Target, a nucleoside deaminase from Alphaproteobacteria: MSTHDAELLRRTFAVARDAARAGNLPFGAVLADRAGTVLLEAGNISGQTGDWTDHAELCLVRKAFQELGAERLAGTTLYSSAEPCAMCAGAIAWAGIRRLVYAMGGEGLYDIVGRGEDVPGLYLPCRAVLATANRPVAVTGPMLEDEAAALYRGLARWGM

Starting design, a 75-residue minibinder: SIPAILRVLRKIAYFQRKIRRLARELAALEAEPPSGANEKRQIKLEFQMIESNHAIKILRHELARLIKRVLENGD

Predicted complex (target, then binder):
Amino acid sequence: MSTHDAELLRRTFAVARDAARAGNLPFGAVLADRAGTVLLEAGNISGQTGDWTDHAELCLVRKAFQELGAERLAGTTLYSSAEPCAMCAGAIAWAGIRRLVYAMGGEGLYDIVGRGEDVPGLYLPCRAVLATANRPVAVTGPMLEDEAAALYRGLARWGM
Amino acid sequence: SIPAILRVLRKIAYFQRKIRRLARELAALEAEPPSGANEKRQIKLEFQMIESNHAIKILRHELARLIKRVLENGD
């Protein structure tokens, strides 16, 4: 189980980098089965759609419902380059996904970004949301935070 | 409406100014010798520039929607 976590988180960094290169926020998510096989990927697309809610995790959950169906989701793990916000944590719980692994913790991200009001922000930790779910979601993270932070180097020039 | 369009344009201008300030700060750090603290600060500035540019992209979508409504409504 944990033998795939670091590799799959690094896959989310590649997805995040691609999202940023396409003009979106640098966030990526990967859905994998118990064997560590990648089933689906999604990045943030909010820059492409103009919709602040088009987060990597939410897009991935919606895609997973459409392409895999609910029965298969219980056996999957969702990997995210950053701690899911409260909206995305809710989506993970509703999907019946039983395991979440994330790299950059919310506190680490907010140290980089700040909590300013010039862009939307939602700061409730994902564990607080998931603790209210009627089915348990196992959460691993933060993990590989230095690598997650390093992915941002050079990306500003690309997205400009 | 026209007032809404003007509000969105002012928000875009705000983020454009923010990006210019962040770019100057980044260039200043890039001229300094490498260090762990310098690297962390550069990462913060780069992320904030990405975030600001992304906010502009979202505002451009909003601007396009507002302009379309004005043209459709004869405003």

The site on the target combines a largely nonpolar patch (Leu25, Pro26, Ile112, Val113, Tyr152, Ala156, Met160) with a stretch running from Ser46 to Trp52. Around it lie the basic Arg153 and Arg157 and a loop bearing the acidic Asp118. The binder lays its second helix across this surface, while its first helix reaches the Asp118 loop. All structures and outcomes here are computed, and none has been tested by experiment. Each trial mutates the baseline, meaning the best design so far, and is compared with it.

The first trial is R65Y, on the binder's second helix, where Arg65 only grazes the target's Gly50. When R65Y is modeled, the stability of the complex is essentially unaffected. Tyr65 finds no lasting partner, which suggests that this position lies too far out for an aromatic ring to help. The starting design remains the baseline.

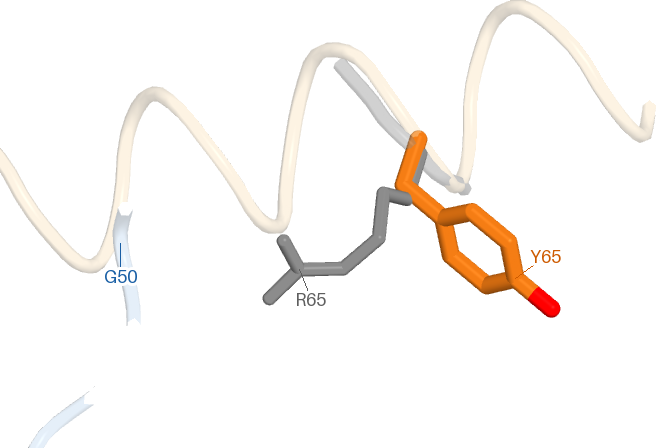
R65Y beside the target's Gly50, with the old side chain in gray, the new one in orange and target residues in blue. Each close-up shows one of several predicted models, with close polar atoms joined by dashes; only those that persist from model to model count as bonds in the text.

K40D reverses a charge early in the second helix, where Lys40 has no steady contact with the target. The variant is predicted to perform better than the baseline. Asp40 sits just within reach of the target's Arg153, and the binder shifts: its Glu39 trades the target's Arg153 for Arg157, and its Lys44 hydrogen-bonds to the backbone of the target's Asp111. Removing a positive charge near two arginines plausibly eases repulsion. K40D is carried forward.

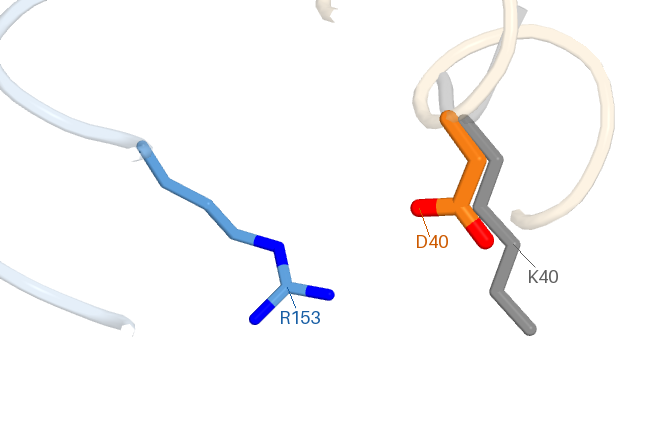
K40D and the target's Arg153, with the old binder laid onto the new pose.

F15Y adds a hydroxyl to Phe15, a first-helix residue resting against the target's Asp118 and Val119. Computationally, the binder carrying F15Y binds comparably to the baseline. Tyr15 keeps only the Asp118 contact. The binder's Tyr14 lets go of that aspartate while its Ser52 gains a hydrogen bond to it, so losses and gains may cancel. The mutation is not kept.

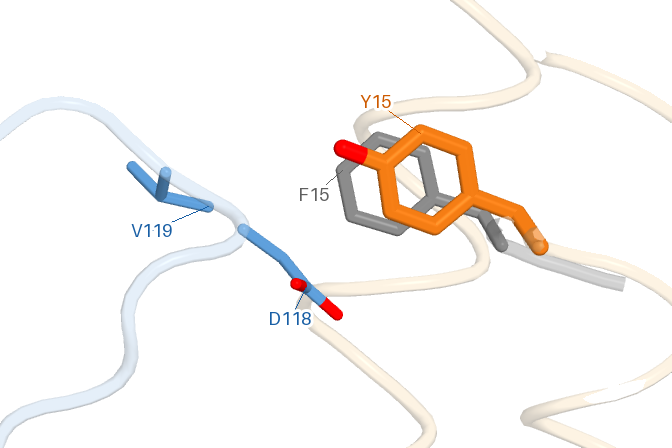
F15Y with the target's Asp118 and Val119.

F15H/I50V alters both helices. Phe15 lies against the target's Asp118 and Val119, and Ile50 against its Met160. Predicted engagement of the target wanes. His15 only brushes Asp118, whereas Val50 still reaches Met160. Both side chains are smaller, so thinner nonpolar packing is a likely cause, but the cost cannot be assigned to either. The pair is dropped.

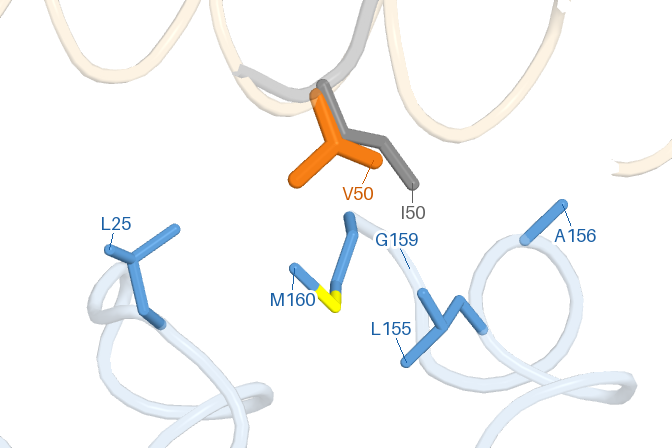
I50V among the target's Leu25, Leu155, Ala156, Gly159 and Met160.

I43V trims a carbon from Ile43, which leans on the target's Arg153 and Ala156 from the second helix. Assuming the binder acquires I43V, the complex is expected to be about as stable as before. Val43 retains Arg153 and loses Ala156. A smaller branched side chain seems sufficient here, but offers no reason to change the baseline.

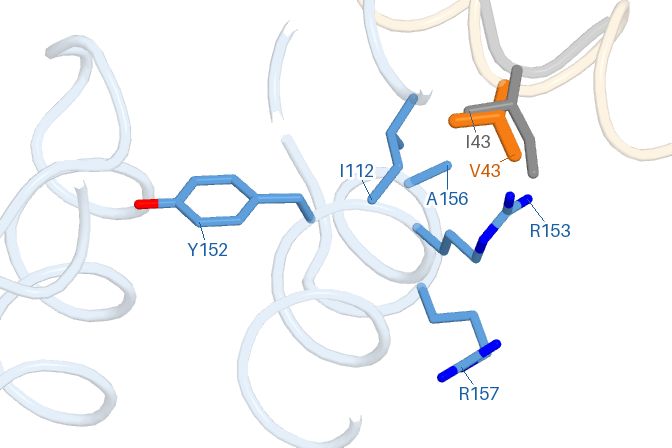
I43V with the target's Ile112, Tyr152, Arg153, Ala156 and Arg157.

E39V/F47L changes two second-helix residues. Glu39 forms a salt bridge with the target's Arg157, and Phe47 sits against its Val113, Tyr152 and Ala156. The variant shows much poorer predicted binding and is discarded. Val39 is left skimming Arg153, and Leu47 meets Ile112 and Tyr152. The Glu39 bridge also disappears with F15Y and I43V at no evident cost, so suspicion falls on the lost aromatic ring, although this trial does not isolate it.

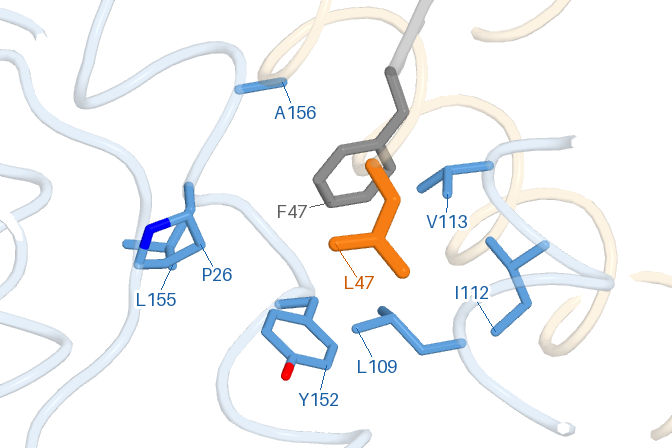
F47L in the target patch that includes Pro26, Ile112, Val113, Tyr152 and Ala156.

F47W enlarges the ring at that same position, where Phe47 contacts the target's Val113, Tyr152 and Ala156. When F47W is modeled, the complex is stabilized. Trp47 keeps Val113 and reaches Pro26, Phe27 and Leu155, and the binder's Ile50 also picks up Leu155. The broad indole probably fills this nonpolar hollow more completely. F47W joins K40D in the baseline.

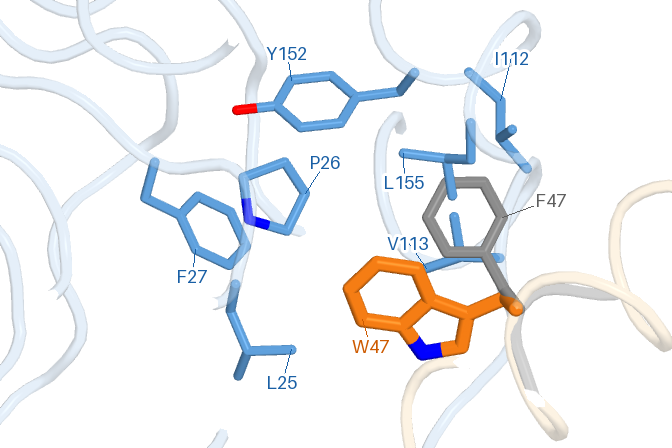
F47W with the target's Pro26, Phe27, Val113, Tyr152 and Leu155.

I43V is now tried with tryptophan in place, on a baseline whose Ile43 touches the target's Arg153. The variant is predicted to perform on par with the baseline. Val43 contacts both Arg153 and Ile112, while the binder's Lys44 gives up Ile112. Valine and isoleucine again look interchangeable, and Ile43 stays.

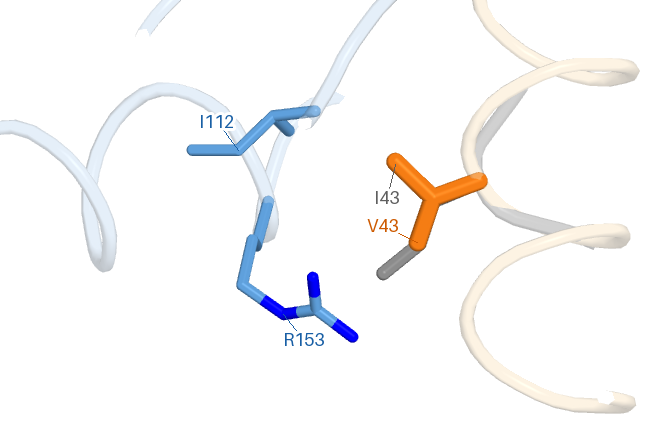
I43V with the target's Ile112 and Arg153.

K44N/E46D shortens two second-helix side chains. Lys44 hydrogen-bonds to the backbone of the target's Asp111 and lies along Ile112 and Val113, while Glu46 touches its Ala156. Computationally, this binder binds about as well as the baseline. Asn44 makes only glancing contacts, but Asp46 keeps Ala156 and adds a salt bridge to Arg157. One change may offset the other, or neither may matter much. The pair is not adopted.

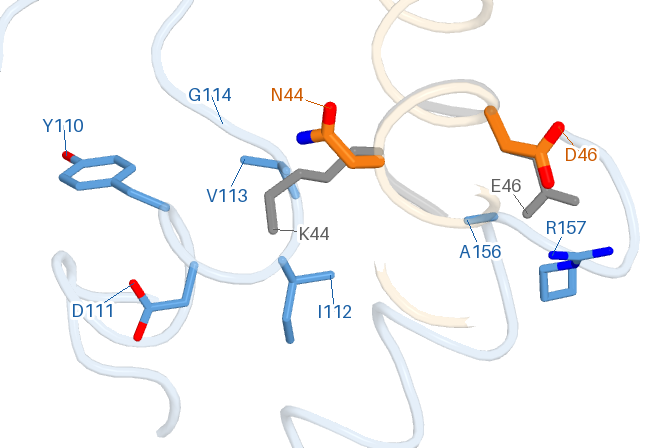
K44N/E46D near the target's Asp111, Ile112, Val113, Gly114, Ala156 and Arg157.

I43E places an acid where the binder's Ile43 rests against the target's Arg153. Engagement of the target weakens in the prediction. Glu43 does form a salt bridge with Arg153, but the binder's Asp40, which has that bridge in the current baseline, loses it. The ion pair has apparently just changed hands, at the price of a nonpolar side chain. Ile43 is retained.

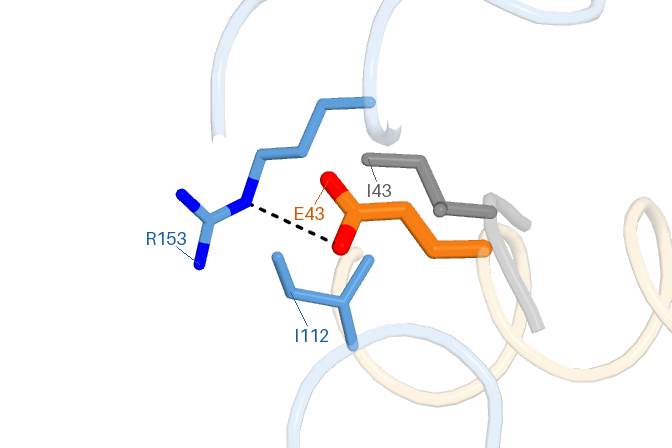
I43E with the target's Ile112 and Arg153.

R65K exchanges one basic residue for another where the binder's Arg65 lightly touches the target's Thr49 and Gly50. Should the binder acquire R65K, the complex is expected to stay about as stable. Lys65, like tyrosine before it, holds no steady contact, consistent with a peripheral position that contributes little. The baseline stands.

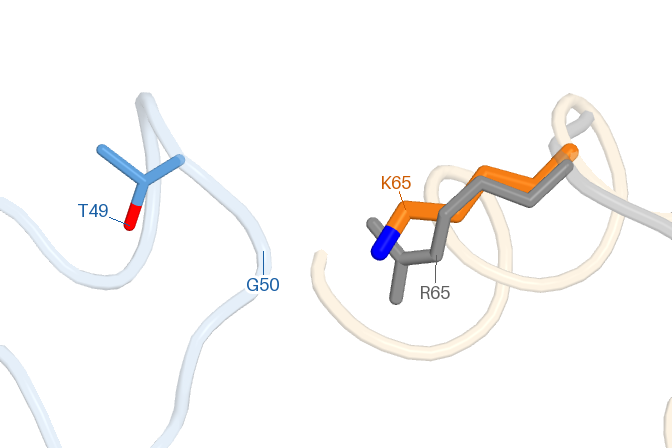
R65K near the target's Thr49 and Gly50.

D40N removes the charge from the binder's Asp40, the salt-bridge partner of the target's Arg153. The variant shows essentially unchanged predicted binding. Asn40 hydrogen-bonds to Arg153, and the binder's Glu39 takes up a salt bridge with it. The earlier gain from K40D may therefore owe more to losing the lysine than to gaining an acid. Asp40 stays.

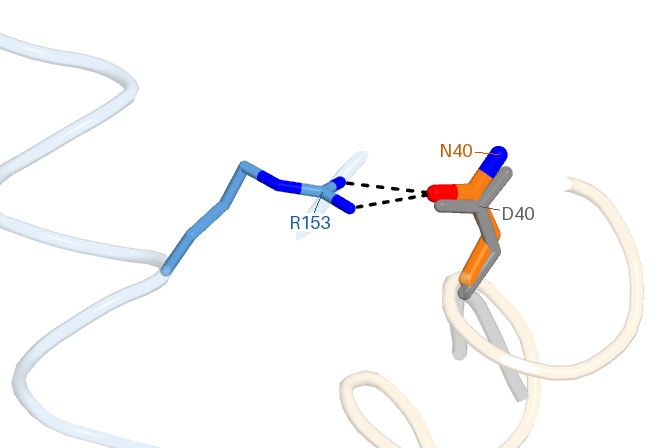
D40N with the target's Arg153.

W47A cuts the binder's Trp47, which contacts the target's Pro26, Phe27, Val113 and Leu155, down to a methyl group. When W47A is modeled, the complex is strongly destabilized. Ala47 touches Ile112 and Tyr152 but loses the tryptophan's partners, and the binder's Asp40 and Lys44 lose their polar links too. This single mutation supports the view that a large ring here anchors the helix. Trp47 is kept.

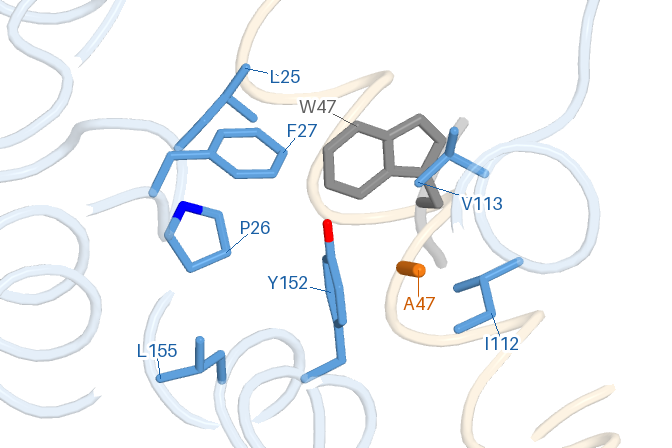
W47A with the target's Pro26, Phe27, Ile112, Val113, Tyr152 and Leu155.

A27R introduces a long, basic side chain on the first helix, where Ala27 makes no lasting contact with the target. The variant is predicted to perform much like the baseline. Arg27 finds no partner either, presumably because it is too far from the target, and is not carried forward.

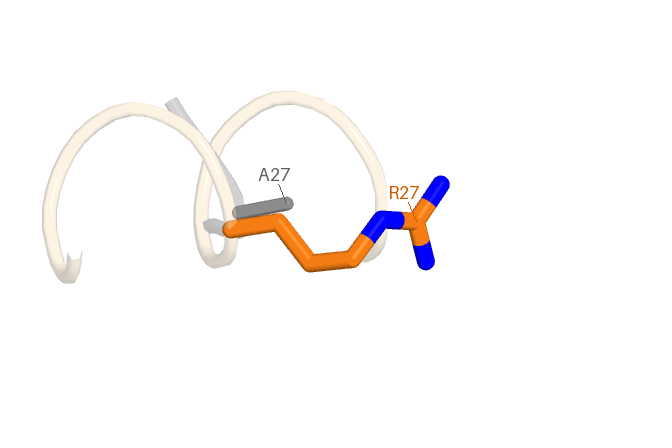
A27R, with no target residue close enough to be drawn.

E51M/H54N changes the middle of the second helix. Glu51 touches the target's Val119 and sits near the like-charged Asp118. His54 nestles among the target's Asn24, Leu25, Ser46 and Trp52, hydrogen-bonding to Ser46. Computationally, the double mutant binds comparably to the baseline. Met51 meets Leu25, while Asn54 keeps Leu25 and the Ser46 bond, adds a bond to the Gly47 backbone, and loses Asn24 and Trp52. Relief of repulsion may be balanced by lost ring packing. Neither mutation is kept.

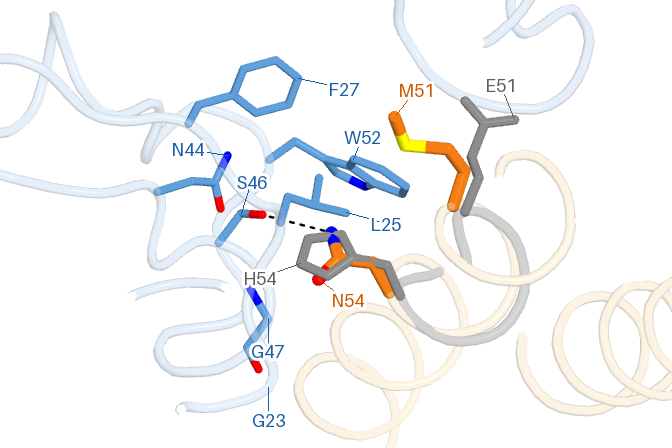
E51M/H54N with the target's Leu25, Ser46, Gly47 and Trp52.

Y14W replaces the first-helix Tyr14, which both lies against the target's Asp118 and hydrogen-bonds to it. Predicted engagement of the target persists at about the same level. Trp14 keeps the packing without the hydrogen bond, suggesting that this bond is dispensable. The baseline is unchanged.

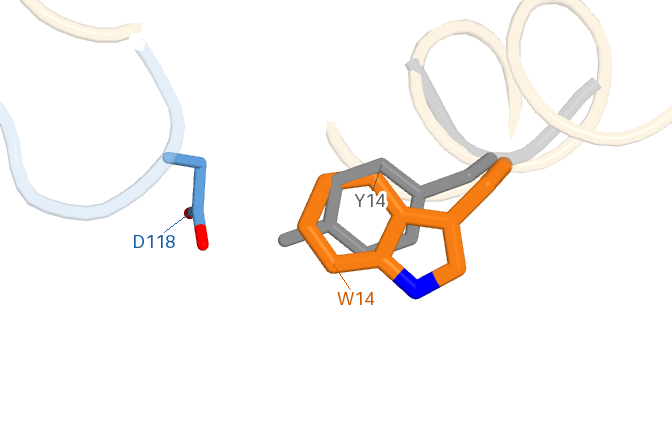
Y14W beside the target's Asp118.

I43W puts a large aromatic residue where the binder's Ile43 touches the target's Arg153. Assuming the binder acquires I43W, the complex is predicted to be far less stable. Trp43 reaches widely, to the target's Met104, Leu109, Ala149, Tyr152 and Arg153, but the binder shifts. Its Trp47 loses Pro26, its Asp40 loses the Arg153 bridge, and its Lys44 loses the Asp111 bond. The bulk probably pries the helix from its seat, so more contact at one residue can mean a poorer fit overall. The mutation is discarded.

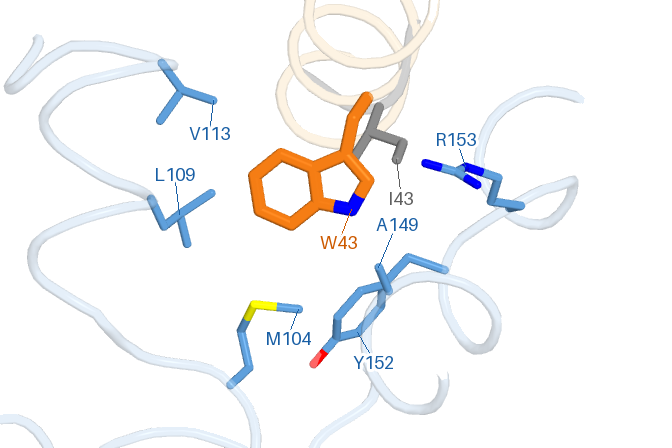
I43W with the target's Met104, Leu109, Ala149, Tyr152 and Arg153, the old binder laid onto the new pose.

E46R/E51L replaces two acids on the second helix. Glu46 touches the target's Ala156, and Glu51 touches its Val119 while sitting close to Asp118. The variant shows better predicted binding. Arg46 keeps the Ala156 contact and Leu51 settles against the target's Leu25. The binder's Trp47 also gains a hydrogen bond to the backbone of the target's Tyr152, though that bond appears in neutral variants too. Exchanging a repelled charge for nonpolar packing at position 51 is an attractive explanation, but E51M/H54N did so without net gain, and neither mutation is tested alone. Both are carried forward.

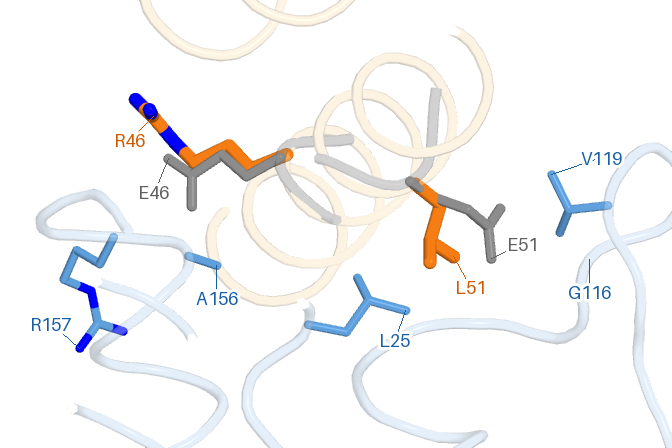
E46R/E51L with the target's Leu25, Val119, Ala156 and Arg157.

The best design overall carries K40D/E46R/F47W/E51L. It is predicted to bind far better than the start, and its interface is modeled with confidence.

Final design: SIPAILRVLRKIAYFQRKIRRLARELAALEAEPPSGANEDRQIKLRWQMILSNHAIKILRHELARLIKRVLENGD

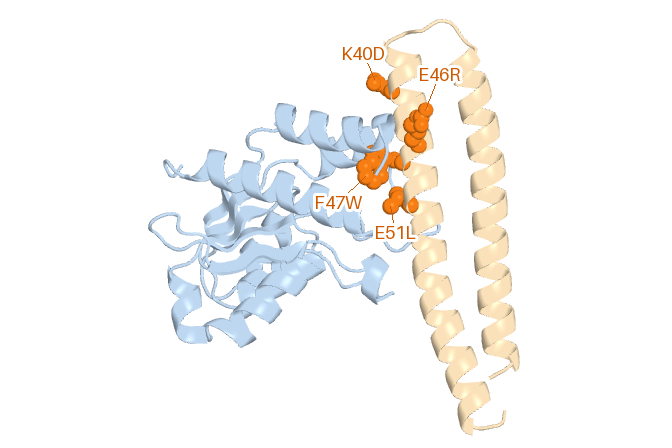
The whole final complex, with the target in pale blue, the binder in pale orange and the side chains that differ from the start as orange spheres.

The predictions favor a binder anchored by a large aromatic residue at position 47, with tryptophan the best of those tried. In the final model it lies against the target's Pro26, Val113, Tyr152, Ala156 and Met160. Around it they favor a compact nonpolar residue at binder position 43, isoleucine or valine, and aspartate or asparagine at position 40, facing the target's Arg153. Leu51 and Arg46 are favored as a pair, with the leucine against the target's Leu25 and no longer presenting an acid to Asp118.

The binder's His54, Lys57, Ile58 and His61 complete the interface along the target's Gly23 to Leu25 and Ser46 to Trp52 stretches, though their individual worth is untested. On the first helix, either aromatic residue tried at position 14 or phenylalanine or tyrosine at 15 suits the target's Asp118 loop, while binder positions 27 and 65 seem indifferent to the changes tried. The predictions argue against shrinking position 47, placing an acid or a bulky ring at 43, keeping lysine at 40, or reducing Phe15 and Ile50 together.